Engineer: The starting design is a 93-residue minibinder against a myosin tail domain-containing protein from Trichostrongylus colubriformis.

Target sequence: MESRIKEAEAARDKAERAKVKAQQEAEDACREIMEITAALREVESKQRKFDQMFAEEKTSTVKAMADRDLAQQQARGNASFERSKRVEGPPISGYESQGYESL

Starting design: MSEEKAAKELKKLLKFYSKKLSKGKLSREDRIEFKRRIRPIISSAFKRTYNRLERAREEVKKEGGEGSEEVIEVIEELMREMEEAFRKFKKLD

Here is the predicted structure of the unmutated complex.
Amino acid sequence: MESRIKEAEAARDKAERAKVKAQQEAEDACREIMEITAALREVESKQRKFDQMFAEEKTSTVKAMADRDLAQQQARGNASFERSKRVEGPPISGYESQGYESL
Amino acid sequence: MSEEKAAKELKKLLKFYSKKLSKGKLSREDRIEFKRRIRPIISSAFKRTYNRLERAREEVKKEGGEGSEEVIEVIEELMREMEEAFRKFKKLD
């Protein structure tokens, strides 16, 4: 009888200690999860900025190469007018920028 | 690695590479190295925390007692949140 009472009290105390420890572990884990989550958000943010920077650099390089190639074509075939924009046909100048024309 | 040490190391890495990024000195190799250095820090912190929660849950399940189901439910919710966060992290690689 008394031996069983002591066993029941010990089991109850052990269960209570496990619960208290688990509550402490949950509180500690909540803080760690917040830290891990913040770190993941920061990594994600940096990754987006990295990707944006490299995408912008790649796009700028492709455009610069295309602009260079176009400029080389225009210089080879025609050197009249040094404008950044093409002149629209006849209504403005009466010939294809004079572009004339020629060959 | 302790929680505090892992957080300090991660902050140092983030600060270093953010500084290179803002100065326009970040190379493709720097981006690769950033990922390579950060991955083990985050994975280790995740595993350590997850294992601690798992052990605590199992001990409460084993011992039982009044209020044990509520504590288990809180732990299981935290474990689910960690699983989701880690799944997103693996997609970054």

How does it sit?

Analyst: Its three helices lie along a helical stretch of the target. One end surrounds target Phe50, the middle covers Ala29, Ile33 and Leu40, and the other end reaches Ala18 and Ala22. All structures here are modelled, and every effect on binding is computed from them rather than measured.

Engineer: Take L21F/R31Y. Binder Leu21 touches target Lys49, Phe50 and Met53, while Arg31 lies against Phe50 and Phe54 and salt-bridges Asp51.

Analyst: The pair is expected to enhance affinity and is carried forward. Phe21 keeps the same partners. Tyr31 packs against target Gln47, Phe50, Asp51 and Phe54, hydrogen-bonding to Asp51 and the Gln47 backbone. Rings probably suit this aromatic patch, though neither edit can be credited alone.

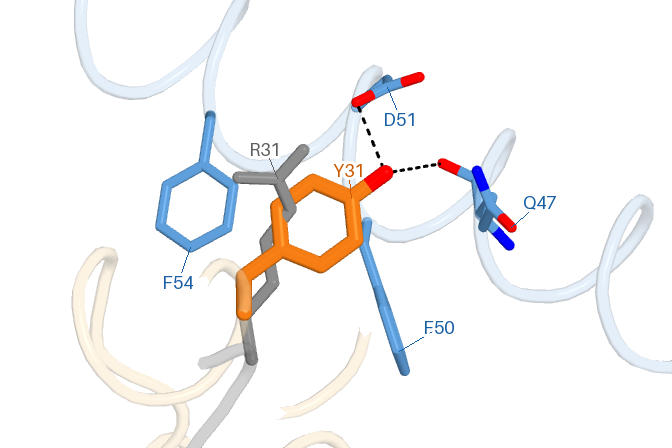
R31Y beside target Gln47, Phe50, Asp51 and Phe54, with the old side chain gray, the new one orange and target residues blue. Only one of the repeated predictions is pictured each time, with dashes for its possible hydrogen bonds; only those that persist from model to model count as bonds in the text.

Engineer: What about E59Y? Binder Glu59 only grazes target Ala18.

Analyst: It gives a predicted loss and is dropped. Tyr59 does settle against Ala18, so the contacts don't explain the result.

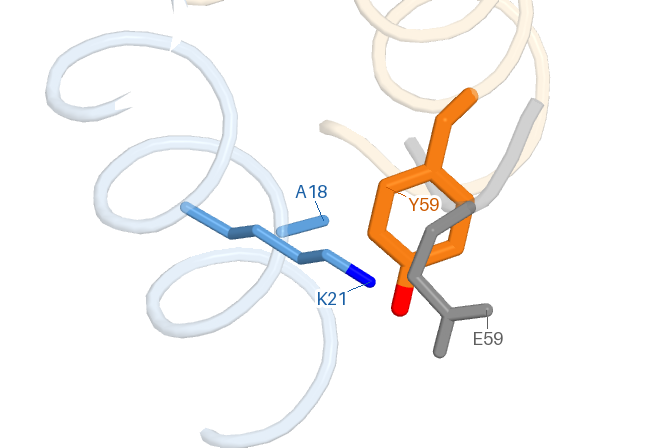
E59Y with target Ala18 and Lys21.

Engineer: Binder Leu10 rests on target Ala39. What does L10I do?

Analyst: Predicted affinity is about the same, so leucine stays. Isoleucine also touches Ala39, suggesting that either shape serves.

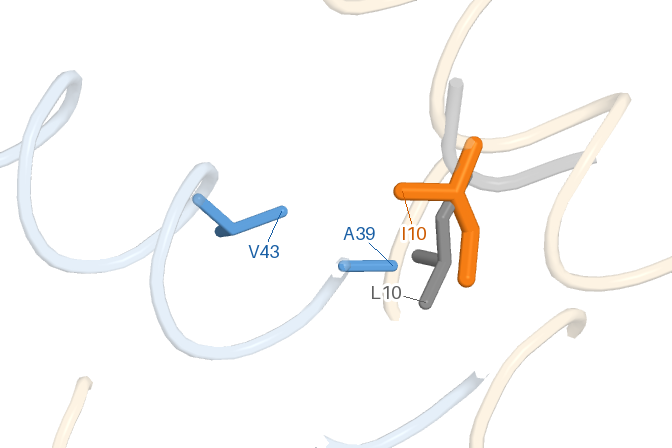
L10I with target Ala39 and Val43.

Engineer: And E3V? Binder Glu3 starts out near target Glu32, but has no steady contact in the best design so far.

Analyst: That is a predicted gain, and it is kept. Val3 packs against target Glu32 and Glu35. Removing a negative charge beside these glutamates probably relieves repulsion.

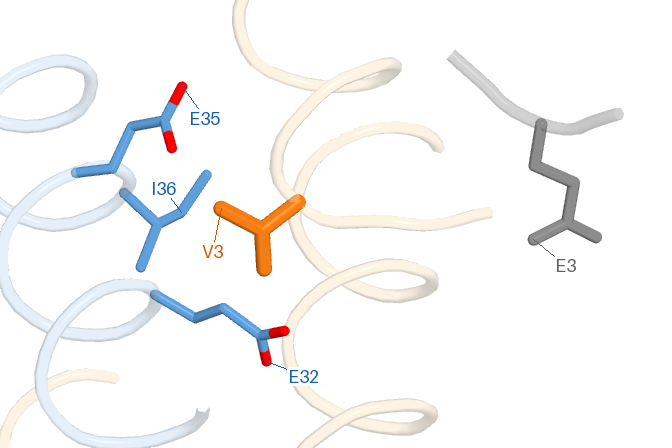
E3V near target Glu32, Glu35 and Ile36, with the old binder laid onto the new pose.

Engineer: L53K replaces a binder leucine that sits on target Ala29. How does it fare?

Analyst: It is expected to reduce affinity sharply, so Leu53 stays. The binder shifts, Lys53 meets target Ile33 instead, and binder Thr49 also leaves Ala29. A charged side chain likely fits poorly on this nonpolar surface.

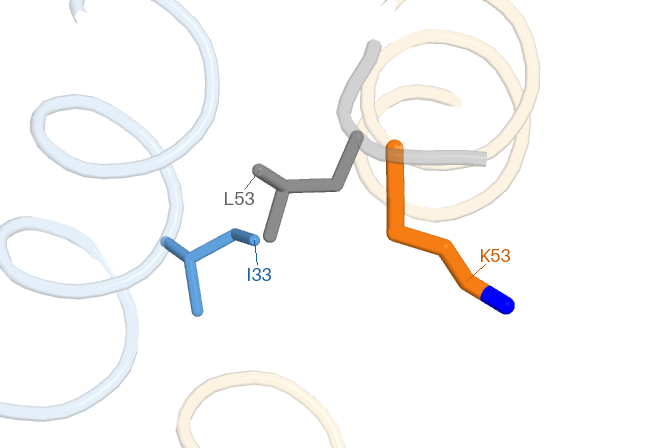
L53K near target Ile33, with the old binder laid onto the new pose.

Engineer: In the binder's loop, Leu26 touches target Phe50 and Met53. What happens with L26N?

Analyst: There is a predicted loss, and the edit is set aside. Asn26 finds no steady partner, and binder Phe21 loses target Met53. The polar amide seems unable to cover this hydrophobic patch as leucine does.

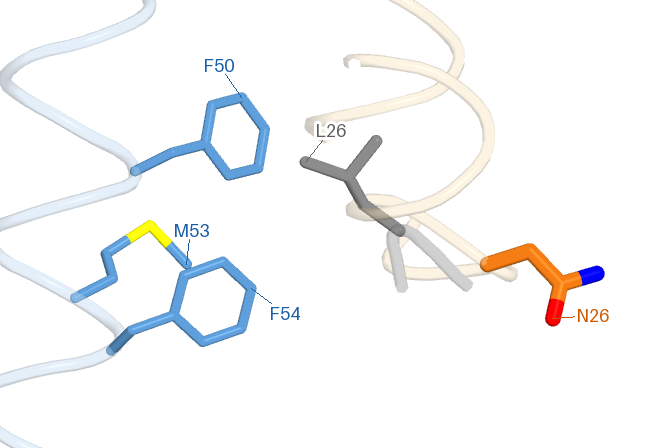
L26N with target Phe50, Met53 and Phe54.

Engineer: What of E66S? Binder Glu66, in the other loop, makes a backbone hydrogen bond to target Lys19.

Analyst: Expected affinity is essentially unchanged, and Glu66 remains. Serine makes the same bond, presumably because it doesn't depend on the side chain.

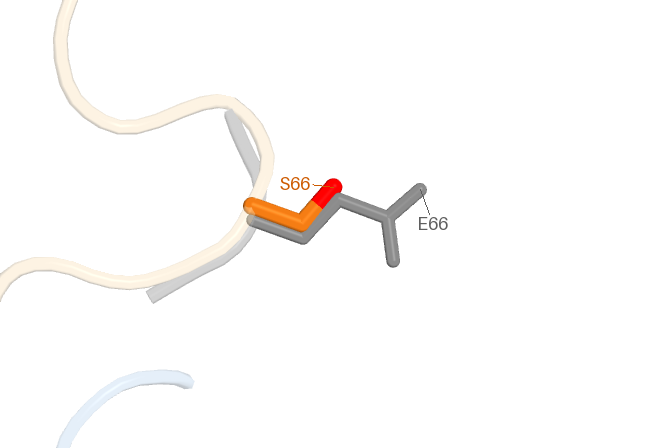
E66S, with the old binder laid onto the new pose and no target residue close enough to draw.

Engineer: Consider G67Y/L78F/M82L/L92H. Binder Gly67 brushes target Lys19, Leu78 touches Ala26, Cys30 and Ile33, Met82 meets Ile33, and Leu92 rests on Glu44.

Analyst: The predicted loss is large, and none is kept. The variant cannot be placed reliably on the target, so its contacts are unknown. Phenylalanine might crowd the site that Leu78 fills, but no single edit can be blamed.

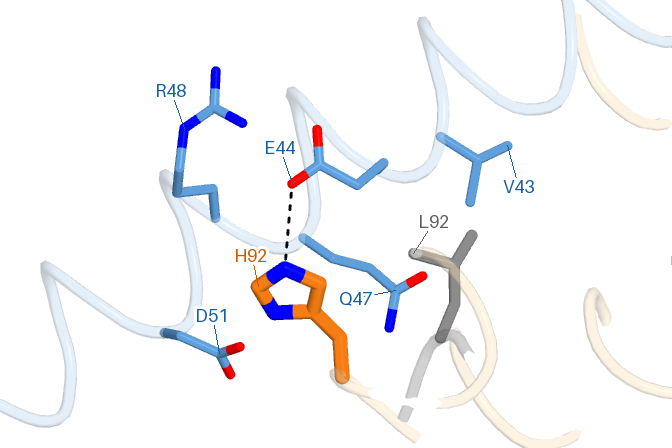
L92H with target Val43, Glu44, Gln47, Arg48 and Asp51.

Engineer: Binder Ala56 faces target Ala22 and Glu25. How does A56L compare?

Analyst: It is expected to reduce affinity, so alanine stays. Leu56 keeps both partners, but binder Thr49 loses its packing against target Ala29 and Glu32. The extra bulk may prop the helices apart.

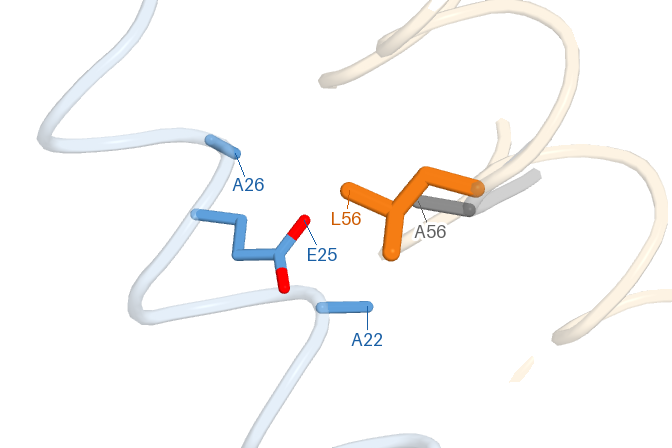
A56L with target Ala22, Glu25 and Ala26.

Engineer: And Y31F/L78A? Binder Tyr31 bonds to target Gln47 and Asp51 beside Phe50 and Phe54, while Leu78 covers Ala26, Cys30 and Ile33.

Analyst: Together they bring a large predicted loss and are discarded. Phe31 lacks both hydrogen bonds and touches only Gln47 and Phe50, while Ala78 scarcely reaches Cys30 and Ile33. The missing hydroxyl and the lost nonpolar bulk could each contribute.

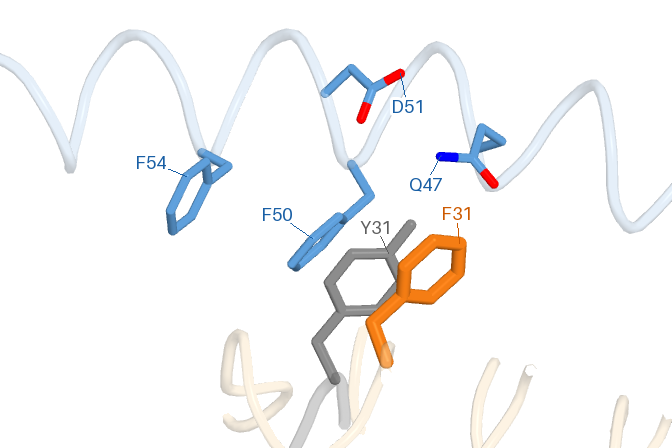
Y31F with target Gln47, Phe50, Asp51 and Phe54.

Engineer: Next is K35S/A56Q/V60T/E81K. Binder Lys35 touches target Gln47, Ala56 meets Ala22 and Glu25, Val60 meets Ala18, and Glu81 lies against Ile33.

Analyst: This variant is expected to reduce affinity greatly and is dropped. No dependable binding arrangement emerges. Polar groups at binder positions 56 and 60 may suit the target's alanines poorly, but the edits' effects can't be separated.

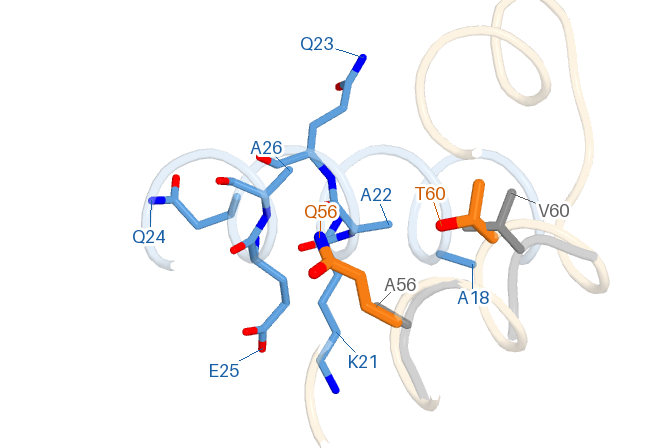
A56Q/V60T near target Ala18, Ala22 and Glu25, with the variant laid onto the earlier design's pose.

Engineer: What about V3S/F21Y? Binder Val3 contacts target Glu32 and Glu35, and Phe21 contacts Lys49, Phe50 and Met53.

Analyst: Predicted affinity holds about level, so the best design so far stands. Ser3 touches Glu32 and hydrogen-bonds to Glu35, while Tyr21 retains Phe50 and Met53. This fits a preference for an uncharged residue at 3 and a large ring at 21, although opposing effects could cancel.

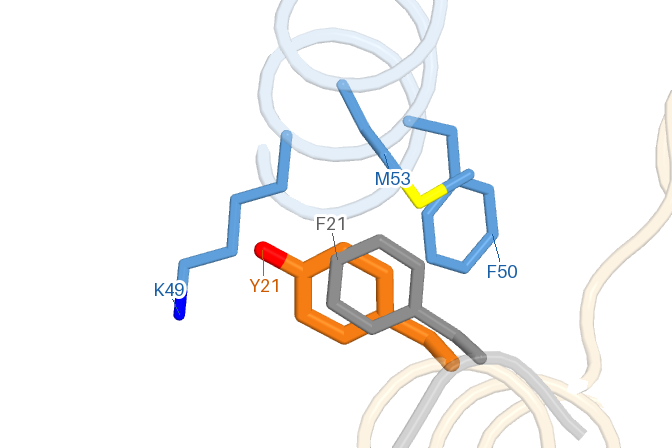
F21Y with target Lys49, Phe50 and Met53.

Engineer: Consider I42M/E59Y/A85L/K88R. Binder Ile42 touches target Leu40, Glu59 and Ala85 only graze Ala18 and Leu40 respectively, and Lys88 has no steady partner.

Analyst: The set is expected to enhance affinity and becomes the best design so far. Met42, Leu85 and Arg88 all contact target Leu40. Leu85 adds target Thr37, and Arg88 salt-bridges Glu44, despite approaching the like-charged Arg41. Tyr59 lies against target Ala18 and Lys21. Since E59Y alone is a predicted loss, the benefit plausibly comes from enclosing Leu40, though no edit is isolated as its source.

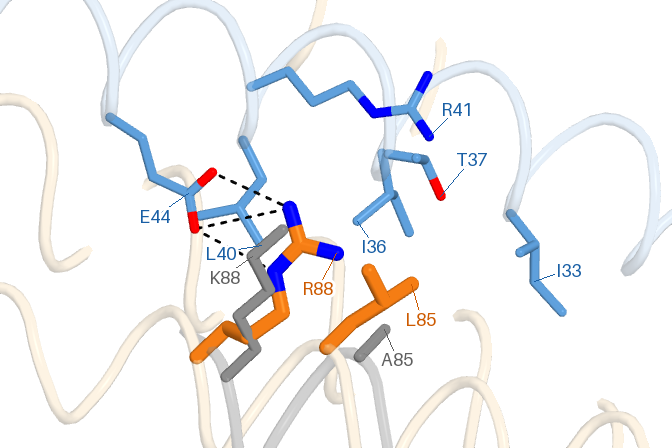
A85L/K88R with target Thr37, Leu40, Arg41 and Glu44.

Engineer: How about L10M/F21H/R28K/L85F? Binder Leu10 now just brushes target Ala39, and Phe21 covers Lys49, Phe50 and Met53. Binder Arg28 touches target Phe54 and salt-bridges Glu57, while Leu85 meets Thr37 and Leu40.

Analyst: A large predicted loss rules that set out. Met10 reaches Ala39, but His21 loses Lys49, Lys28 loses the salt bridge, and Phe85 trades Leu40 for target Ile33. Less cover on Leu40 and the missing charge pair are both possible causes.

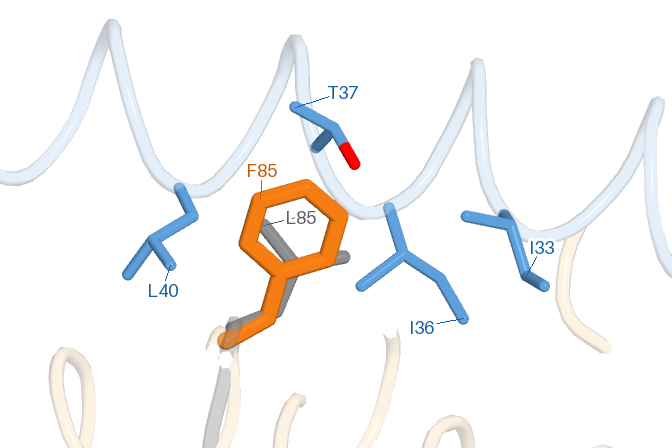
L85F with target Ile33, Ile36, Thr37 and Leu40.

Engineer: And R28I/Y59M/E63W/L85N? Binder Arg28 and Leu85 begin with those same partners, Tyr59 touches target Ala18 and Lys21, and Glu63 salt-bridges Lys14.

Analyst: These are expected to reduce affinity steeply, and none is adopted. Ile28 keeps only target Phe54 and Trp63 meets Lys19, so both salt bridges disappear. Met59 lies along target Lys21, Ala22 and Glu25. Asn85 hydrogen-bonds to target Thr37 but puts an amide against Leu40. That mismatch and the lost charge pairs may share responsibility.

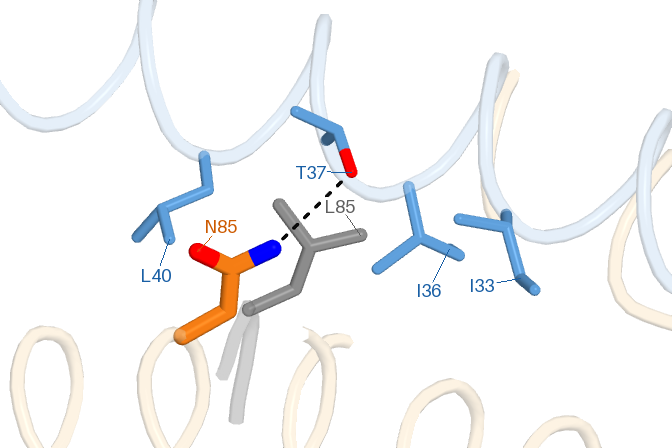
L85N with target Ile33, Ile36, Thr37 and Leu40.

Engineer: Binder Lys62 makes no consistent contact with the target. What does K62E do?

Analyst: Little change in affinity is expected, and lysine stays. Glu62 has no steady partner either, which probably explains why reversing the charge is tolerated.

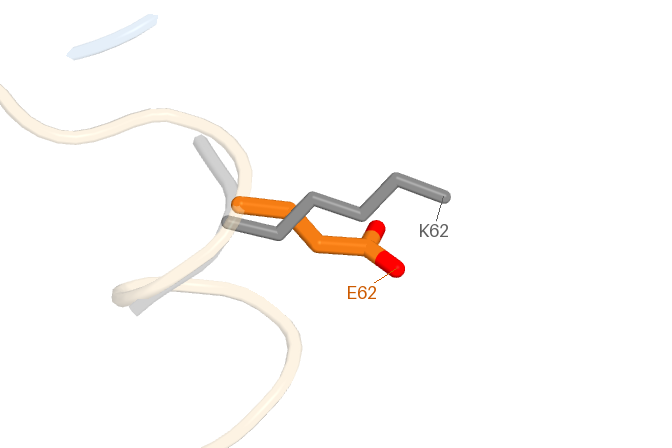
K62E, with no target residue close enough to draw.

Engineer: Which design comes out best overall?

Analyst: The one carrying E3V/L21F/R31Y/I42M/E59Y/A85L/K88R. It shows a large predicted gain over the start, with a confidently modelled interface.

Final design: MSVEKAAKELKKLLKFYSKKFSKGKLSREDYIEFKRRIRPIMSSAFKRTYNRLERAREYVKKEGGEGSEEVIEVIEELMREMEELFRRFKKLD

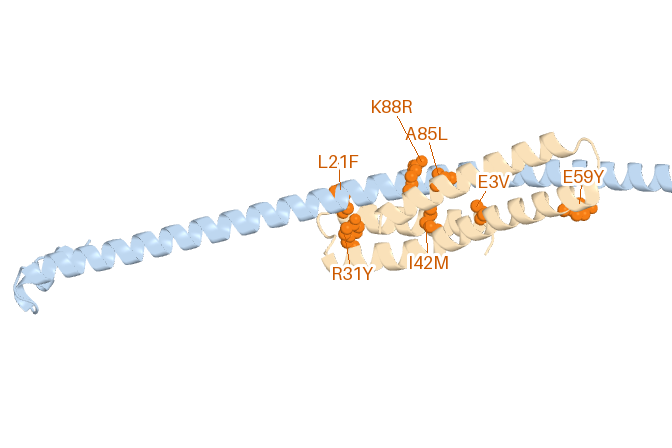
The whole final complex, with the target pale blue, the binder pale orange and side chains that differ from the start as orange spheres.

Engineer: So what does this target want from a binder?

Analyst: The predictions favor nonpolar cover along its helix, edged with polar partners. Around target Phe50, Met53 and Phe54, that means a large aromatic at binder position 21, leucine at 26, and tyrosine at 31 to bond with target Gln47 and Asp51. Midway, binder Leu53, Leu78 and Met82 cover the stretch from target Ala26 to Ile36, while binder Met42, Leu85 and Arg88 surround target Leu40.

They also favor a small residue at binder position 56 and an uncharged one at 3, with salt bridges from binder Arg28, Glu63 and Arg88 to target Glu57, Lys14 and Glu44. Several of these preferences rest on grouped edits. The clearest things to avoid in the binder come from single edits: an acid at 3, a polar amide at 26, a positive charge at 53 and extra bulk at 56.